Biochemist: The target is the UPF0235 protein ENN85_05620 from Methanomicrobiales, possibly just one domain of it.

Target sequence: MFAQAIQEDETGAIISLDVSPGARKDRFPAGYNEWRKSISCQIRAPPVEGKANKAIQAAVASALGVPKADVAIISGATSSQKRVRIEMMTKDEVIARLSPAFAPGHAP

Starting minibinder: SELEALIERLKKSIARIRKSRGKVIKKYLKKAAAGGGEVSEAAMRRLIEQLEIYYAMERRARELLRRAEAELQ

Co-folded model of the target and the binder:
Amino acid sequence: MFAQAIQEDETGAIISLDVSPGARKDRFPAGYNEWRKSISCQIRAPPVEGKANKAIQAAVASALGVPKADVAIISGATSSQKRVRIEMMTKDEVIARLSPAFAPGHAP
Amino acid sequence: SELEALIERLKKSIARIRKSRGKVIKKYLKKAAAGGGEVSEAAMRRLIEQLEIYYAMERRARELLRRAEAELQ
């Protein structure tokens, strides 16, 4: 279940991401990787650190309806396995915002 | 100074949340004006849900800010 990719600390929610750079289109959420317990994130940006990270922040912020600057990459800066913090959101709020994308009949 | 950095981060987050909340309200009002003052029940519900999230985020940030400022004293 995708909720396993979501944790929280005192200042926000933390999402584990499985990032696919250089994709045909931006997509977040783009599915759930049960083995890695990470939500898939597809971005068109190339795997160039600054460009990929900015695209990830934008995609996640758009999906959650929060400012881009409130999405911070906190680990995995050079890895496809990344963790992002969403300032001042709870785990339950993130689950609620992302649940429609994982509803039956939705494509990842 | 870690405490001071946290305080600054919280103040900036509150400002961004308030700005985003204003944008959502403005978008809603623009849609309402285009529809002659009428918007769908679904659009109204989405607005309320988004505002509740922003207010909850701001409330959490302000409480943490209050505690951080008190500890700095």
């Amino acid at each position: 279940m995708f909720a396993q990719a979501i944790q929280e600390d005192e200042t926000g929610a933390i999402i584990s991401l499985d990032v696919s750079p250089g994709a045909r289109k931006d997509r977040f959420p783009a599915g759930y990787n049960e083995w890695r317990k990470s939500i898939s994130c597809q971005i068109r940006a190339p795997p160039v650190e600054g460009k990929a990270n900015k695209a990830i922040q934008a995609a996640v912020a758009s999906a959650l309806g929060v400012p881009k600057a409130d999405v911070a990459i906190i680990s995995g800066a050079t890895s496809s396995q990344k963790r992002v913090r969403i300032e001042m959101m709870t785990k339950d709020e993130v689950i609620a915002r992302l649940s429609p994308a994982f509803a039956p009949g939705h494509a990842p | 100074s870690e405490l001071e950095a946290l305080i600054e981060r919280l103040k900036k987050s509150i400002a961004r949340i308030r700005k985003s909340r204003g944008k959502v309200i403005k978008k809603y009002l623009k849609k309402a004006a285009a529809g002659g003052g009428e918007v769908s029940e679904a659009a109204m519900r989405r607005l309320i849900e988004q505002l509740e999230i922003y207010y909850a985020m701001e409330r959490r940030a302000r409480e943490l800010l209050r505690r951080a400022e008190a500890e700095l004293q």

Where is the site?

Structural biologist: It spans the target's loop residues E10, T11, G65 to P67 and M88 to T90, strand residues R85 and E87, and helical residues L64, A69, D70, E93 and R97. The binder meets it with two helices. All structures and binding outcomes here are computed, not measured.

Biochemist: Each candidate mutates the baseline, our best binder so far. Is Q to E at position 50 predicted to lose affinity?

Structural biologist: No, predicted affinity is about the same, and the baseline stays. On the binder's second helix, Q50 hydrogen-bonds to the target's G65 backbone, whereas E50 only grazes target R97. A new salt bridge from binder R67 to target E10 may compensate.

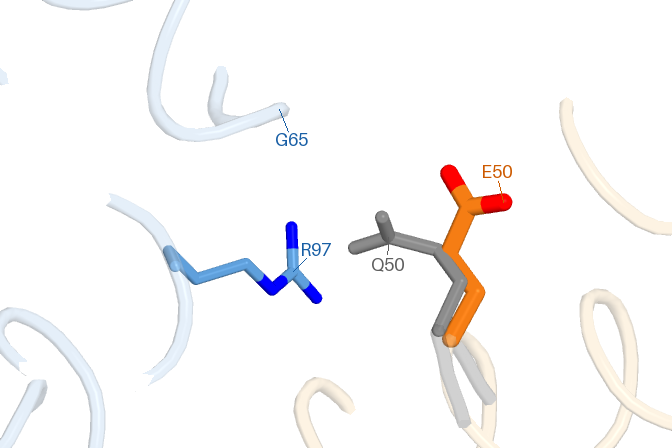
Q to E at position 50 near G65 and R97, with the old side chain gray, the new one orange and target residues blue. Each close-up shows one of several predicted models, with close polar atoms joined by dashes; the text goes by what most predictions agree on, which may be fewer bonds.

Biochemist: Which way would binding move with R to L at position 9, R to K at 16 and Y to S at 54?

Structural biologist: Sharply downward in the prediction, with no reliable placement of the binder. On the first helix, the original R9 hydrogen-bonds to target T11 and pairs with E87, while R16 pairs with target D70. Y54 only brushes target G65 and V66. The blame cannot be divided here.

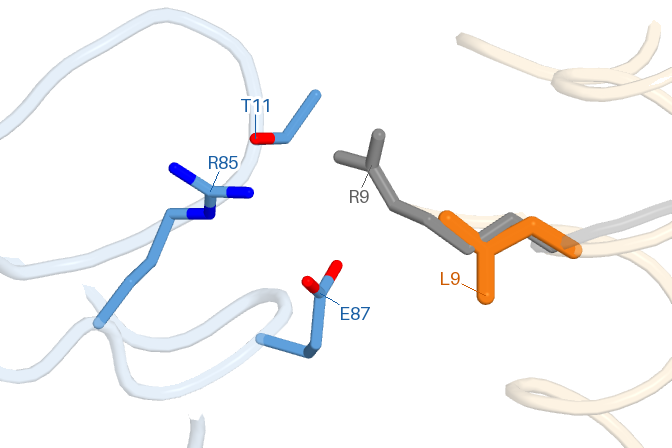
R to L at position 9, overlaid on the earlier pose, near T11, R85 and E87.

Biochemist: Characterise the predicted outcome of R to S at position 60.

Structural biologist: Impaired binding, with an uncertain pose. R60, on the second helix, hydrogen-bonds to the target's M88 backbone, rests against T90 and forms a salt bridge with E93. Serine presumably lacks the reach and charge to replace it.

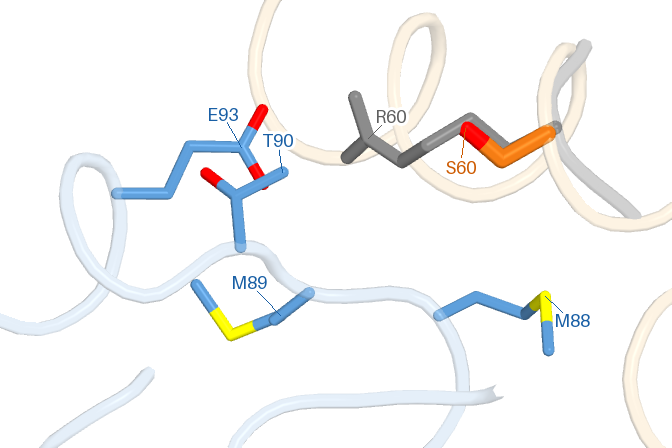
R to S at position 60, overlaid on the earlier pose, near M88, T90 and E93.

Biochemist: Do R to Q at position 46 and R to K at 67 cost affinity?

Structural biologist: No, predicted affinity rises, and this becomes the baseline. Neither second-helix position holds a steady target contact before or after, and binder S20 loses touch with target P67. The contacts don't explain the gain.

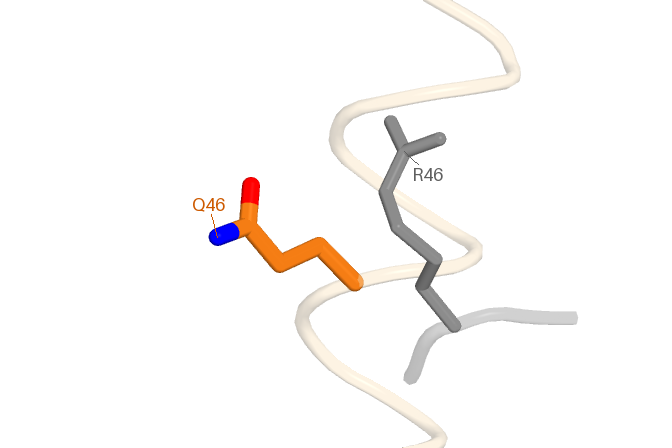
R to Q at position 46, with no target residue close enough to draw.

Biochemist: Where would L to F at position 10, M to N at 57 and R to Y at 60 take binding?

Structural biologist: Far downward in the model, leaving no dependable pose. Binder L10 lies against target M88, and binder M57 nestles among V66, M88 and M89. Polar asparagine probably suits that greasy patch poorly, and tyrosine cannot keep R60's salt bridge, but no mutation is isolated.

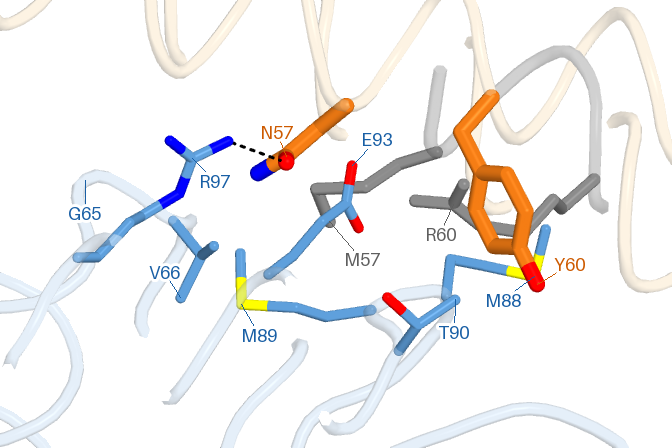
M to N at position 57 and R to Y at 60, near V66, M88, M89, T90 and E93.

Biochemist: Describe the outcome of I to Y at position 53 with L to P at 64.

Structural biologist: Predicted binding is severely impaired, and the pose is unresolved. Binder I53 leans on target R97, while binder L64 skims E10, T11 and M88. Tyrosine might crowd the interface, or proline might disrupt the second helix.

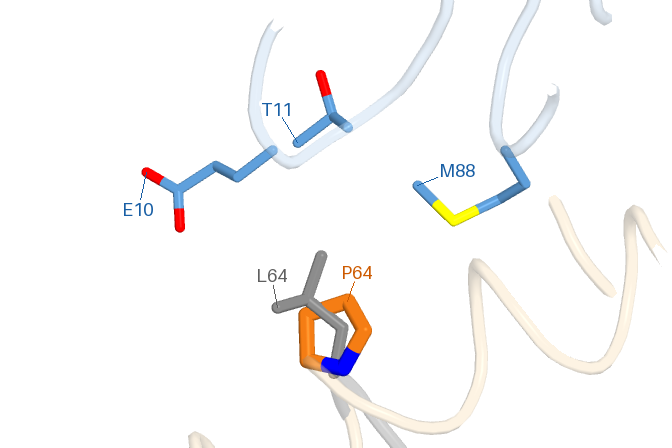
L to P at position 64, overlaid on the earlier pose, near E10, T11 and M88.

Biochemist: Does R to H at position 16 lose affinity?

Structural biologist: Yes, predicted affinity falls. Histidine keeps the contact with target A69 and adds P67, which binder S20 also regains, but the salt bridge to D70 disappears. The extra packing apparently cannot replace that charge pair.

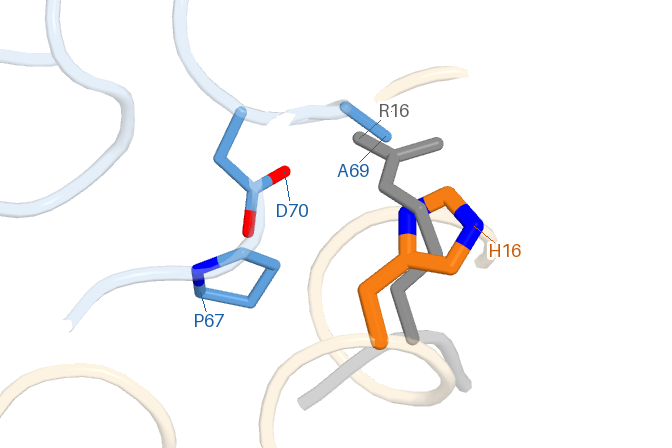
R to H at position 16 near P67, A69 and D70.

Biochemist: In what direction, if any, would L to N at position 6 and M to L at 57 move binding?

Structural biologist: Steeply downward, by prediction, with no trustworthy pose. Binder L6 only grazes target T11, though asparagine could weaken the first helix. Branched leucine may fit among target V66, M88 and M89 less well than flexible methionine. Either could be responsible.

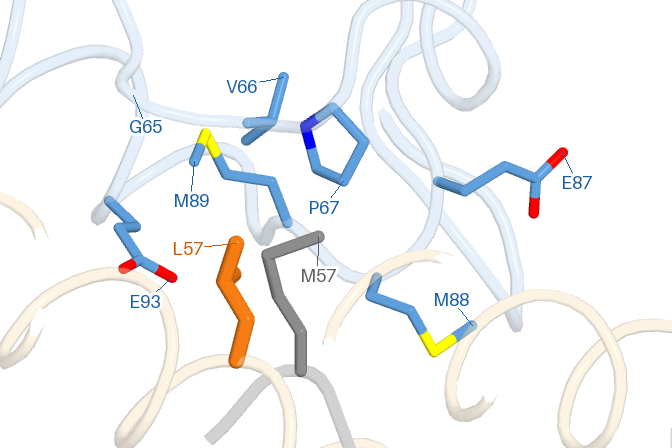
M to L at position 57 near V66, M88 and M89.

Biochemist: Characterise binding after S to N at position 13 and R to K at 16.

Structural biologist: It is predicted to be greatly impaired, and the binder's placement is uncertain. In the baseline, S13 hydrogen-bonds to target D70 and R16 forms a salt bridge with it. Changing both may spoil the fit around that carboxylate, even though lysine keeps the charge.

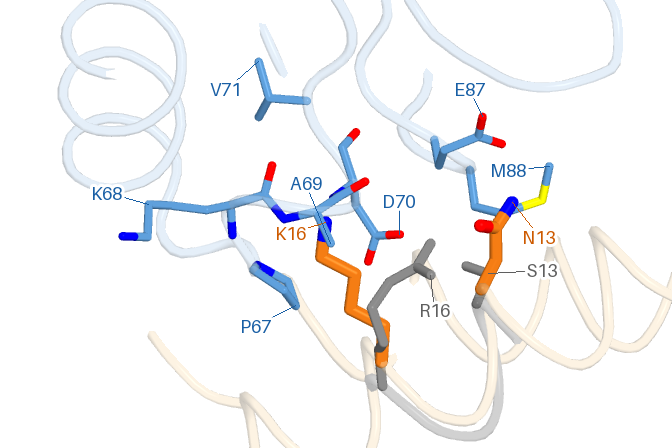
S to N at position 13 and R to K at 16, overlaid on the earlier pose, near A69 and D70.

Biochemist: Is affinity lost with R to Q at position 9, R to K at 16 and I to L at 53?

Structural biologist: Yes, predicted affinity drops. The binder adopts a different pose, in which none of these positions holds a steady contact. The salt bridges to target E87 and D70 are gone, as is the packing against R97. The arginine replacements are plausible culprits, but nothing is isolated.

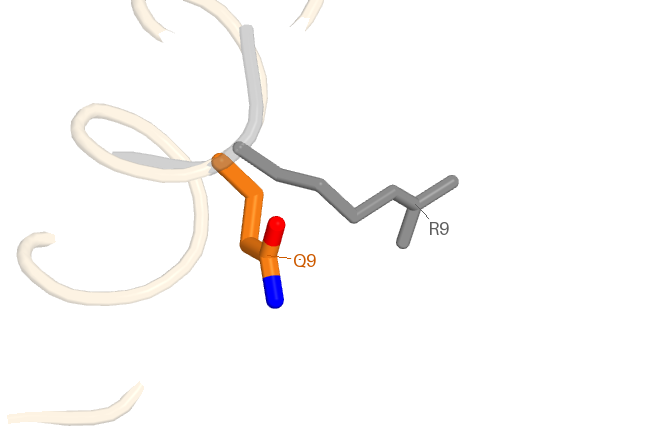
R to Q at position 9, with the old binder overlaid on the new pose and no target residue close enough to draw.

Biochemist: Which way would I to A at position 17 shift binding?

Structural biologist: Upward in the prediction, making a new baseline. On the first helix, I17 just brushes target D70, and alanine makes no steady contact. Removing greasy bulk beside a carboxylate may help, as may alanine's preference for helices.

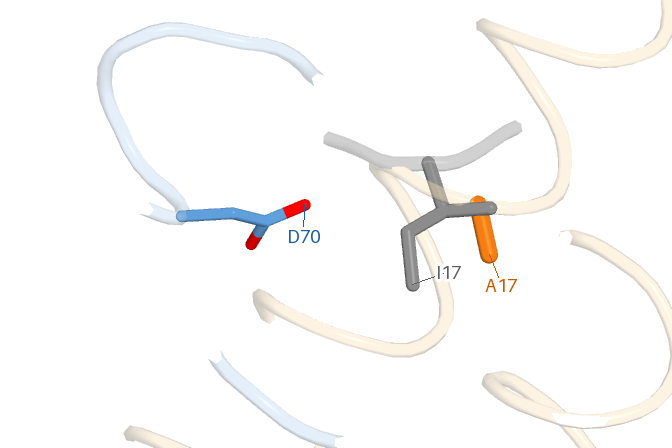
I to A at position 17 near D70.

Biochemist: What is the outcome of I to L at position 53 alone?

Structural biologist: Improved predicted binding, and the mutation is carried forward. Isoleucine rests on target R97, whereas leucine settles against M89 and E93, and binder R60 gains packing with target M88. Moving the branch farther from the backbone seems to fit better, so leucine is unlikely to explain the earlier triple mutant's decline.

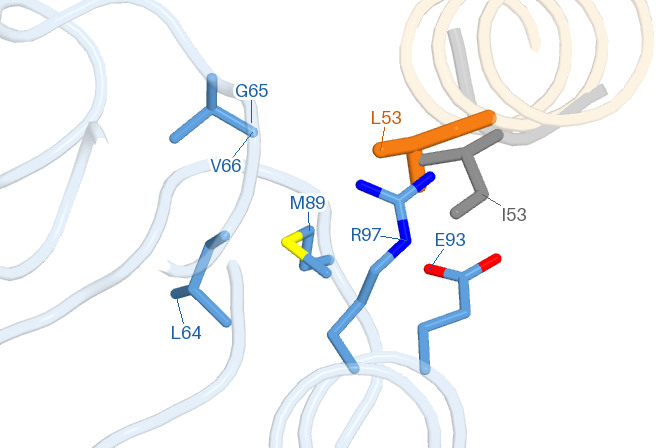
I to L at position 53 near M89, E93 and R97.

Biochemist: Does R to L at position 9 alone lose affinity?

Structural biologist: Yes, the predicted loss is large, and no convincing pose remains. Leucine can supply neither the hydrogen bond to target T11 nor the salt bridge to E87. Those appear to outweigh any repulsion between arginine and the nearby target R85.

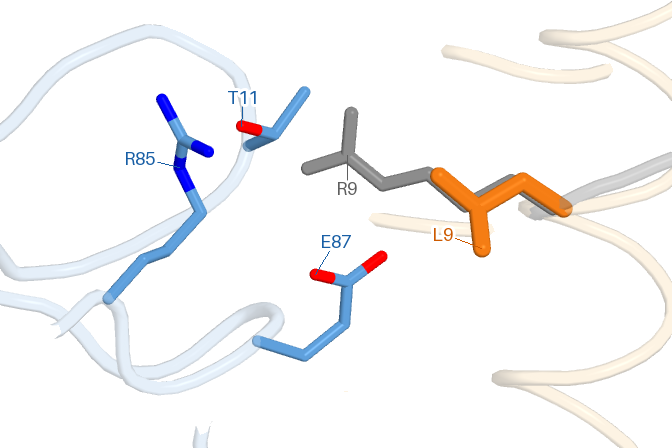
R to L at position 9, overlaid on the earlier pose, beside T11, R85 and E87.

Biochemist: Where would binding go with Y to F at position 28, Q to N at 50 and R to A at 66?

Structural biologist: Upward in the model, and all three join the baseline. Positions 28 and 66 have no steady target contact before or after. In this baseline Q50 hydrogen-bonds to both target R97 and the G65 backbone; the shorter N50 keeps only R97. Binder E49 gains a backbone hydrogen bond to R97, and binder R16 reaches target P67, while R60 loses its packing with M88. The binder may seat slightly differently, but no single mutation earns the credit.

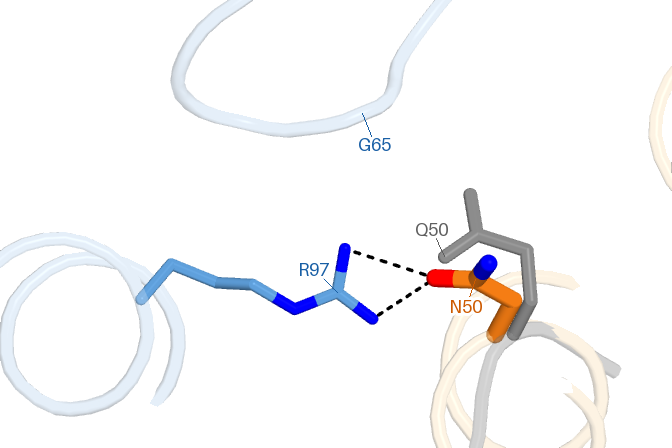
Q to N at position 50 near G65 and R97.

Biochemist: Characterise the effect of R to H at position 9, L to F at 47 and Y to A at 55.

Structural biologist: Heavily impaired predicted binding. Histidine hydrogen-bonds to target E87, as binder S13 now does, but loses the salt bridge and the hold on T11. Binder L10, R16 and E49 also let go of target M88, P67 and R97, respectively. Positions 47 and 55 make no steady target contact either way, though they could affect the binder's fold.

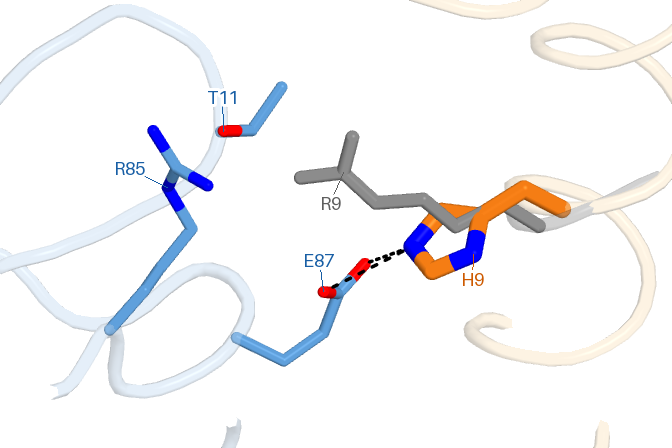
R to H at position 9 near T11, R85 and E87.

Biochemist: Does R to K at position 60 give up affinity?

Structural biologist: Yes, predicted affinity falls steeply, and the pose becomes unreliable. Charge alone seems insufficient, as serine's loss of length and charge is not needed to upset this position. Arginine's broad guanidinium can probably engage the target's M88 backbone and E93 together in a way lysine cannot.

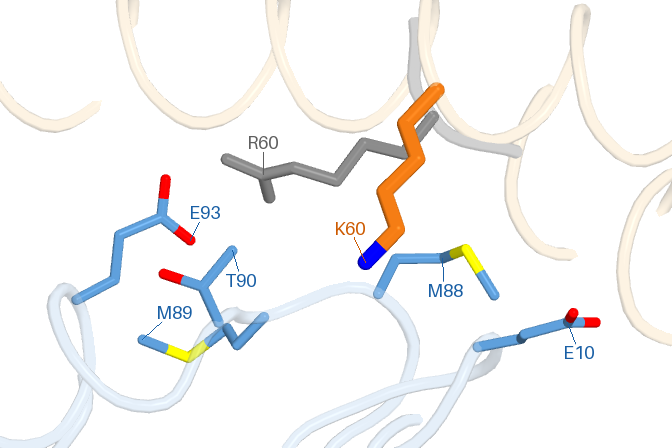
R to K at position 60, overlaid on the earlier pose, near M88, T90 and E93.

Biochemist: Which design is best overall?

Structural biologist: The one carrying A17, F28, Q46, N50, L53, A66 and K67. It is predicted to bind far better than the start, with a confidently modelled interface.

Final sequence: SELEALIERLKKSIARARKSRGKVIKKFLKKAAAGGGEVSEAAMRQLIENLELYYAMERRARELLAKAEAELQ

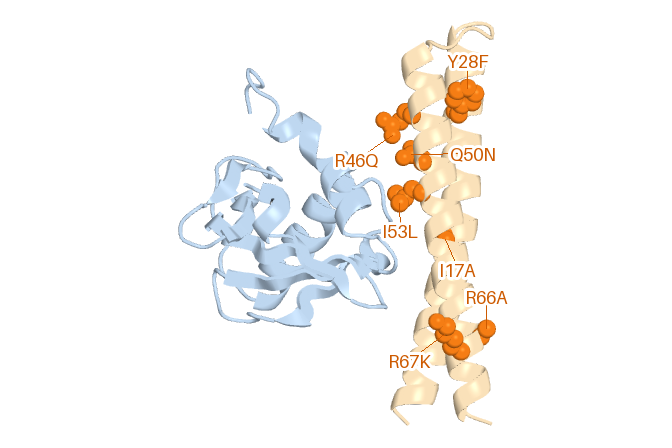
The final complex, with the target pale blue, the binder pale orange and side chains that differ from the start as orange spheres.

Biochemist: What does this target want from a binder?

Structural biologist: The predictions favor arginines at binder position 9 for target T11 and E87, at 16 for D70, and at 60 for E93 and the M88 backbone. Between them, they favor nonpolar packing: binder L10 and A61 against target M88, M57 among V66, M88 and M89, and L53 against M89, E93 and R97. The case for L10 and M57 rests on contacts and combined mutations, and for A61 on contacts alone.

At the edge, a small side chain suits position 17. Position 50 tolerates some polar variation, with N50 bonding to target R97 while binder Y54 bonds to the G65 backbone. The predictions argue against replacing those three arginines, even with lysine, and more tentatively against changing M57 or putting proline in the second helix.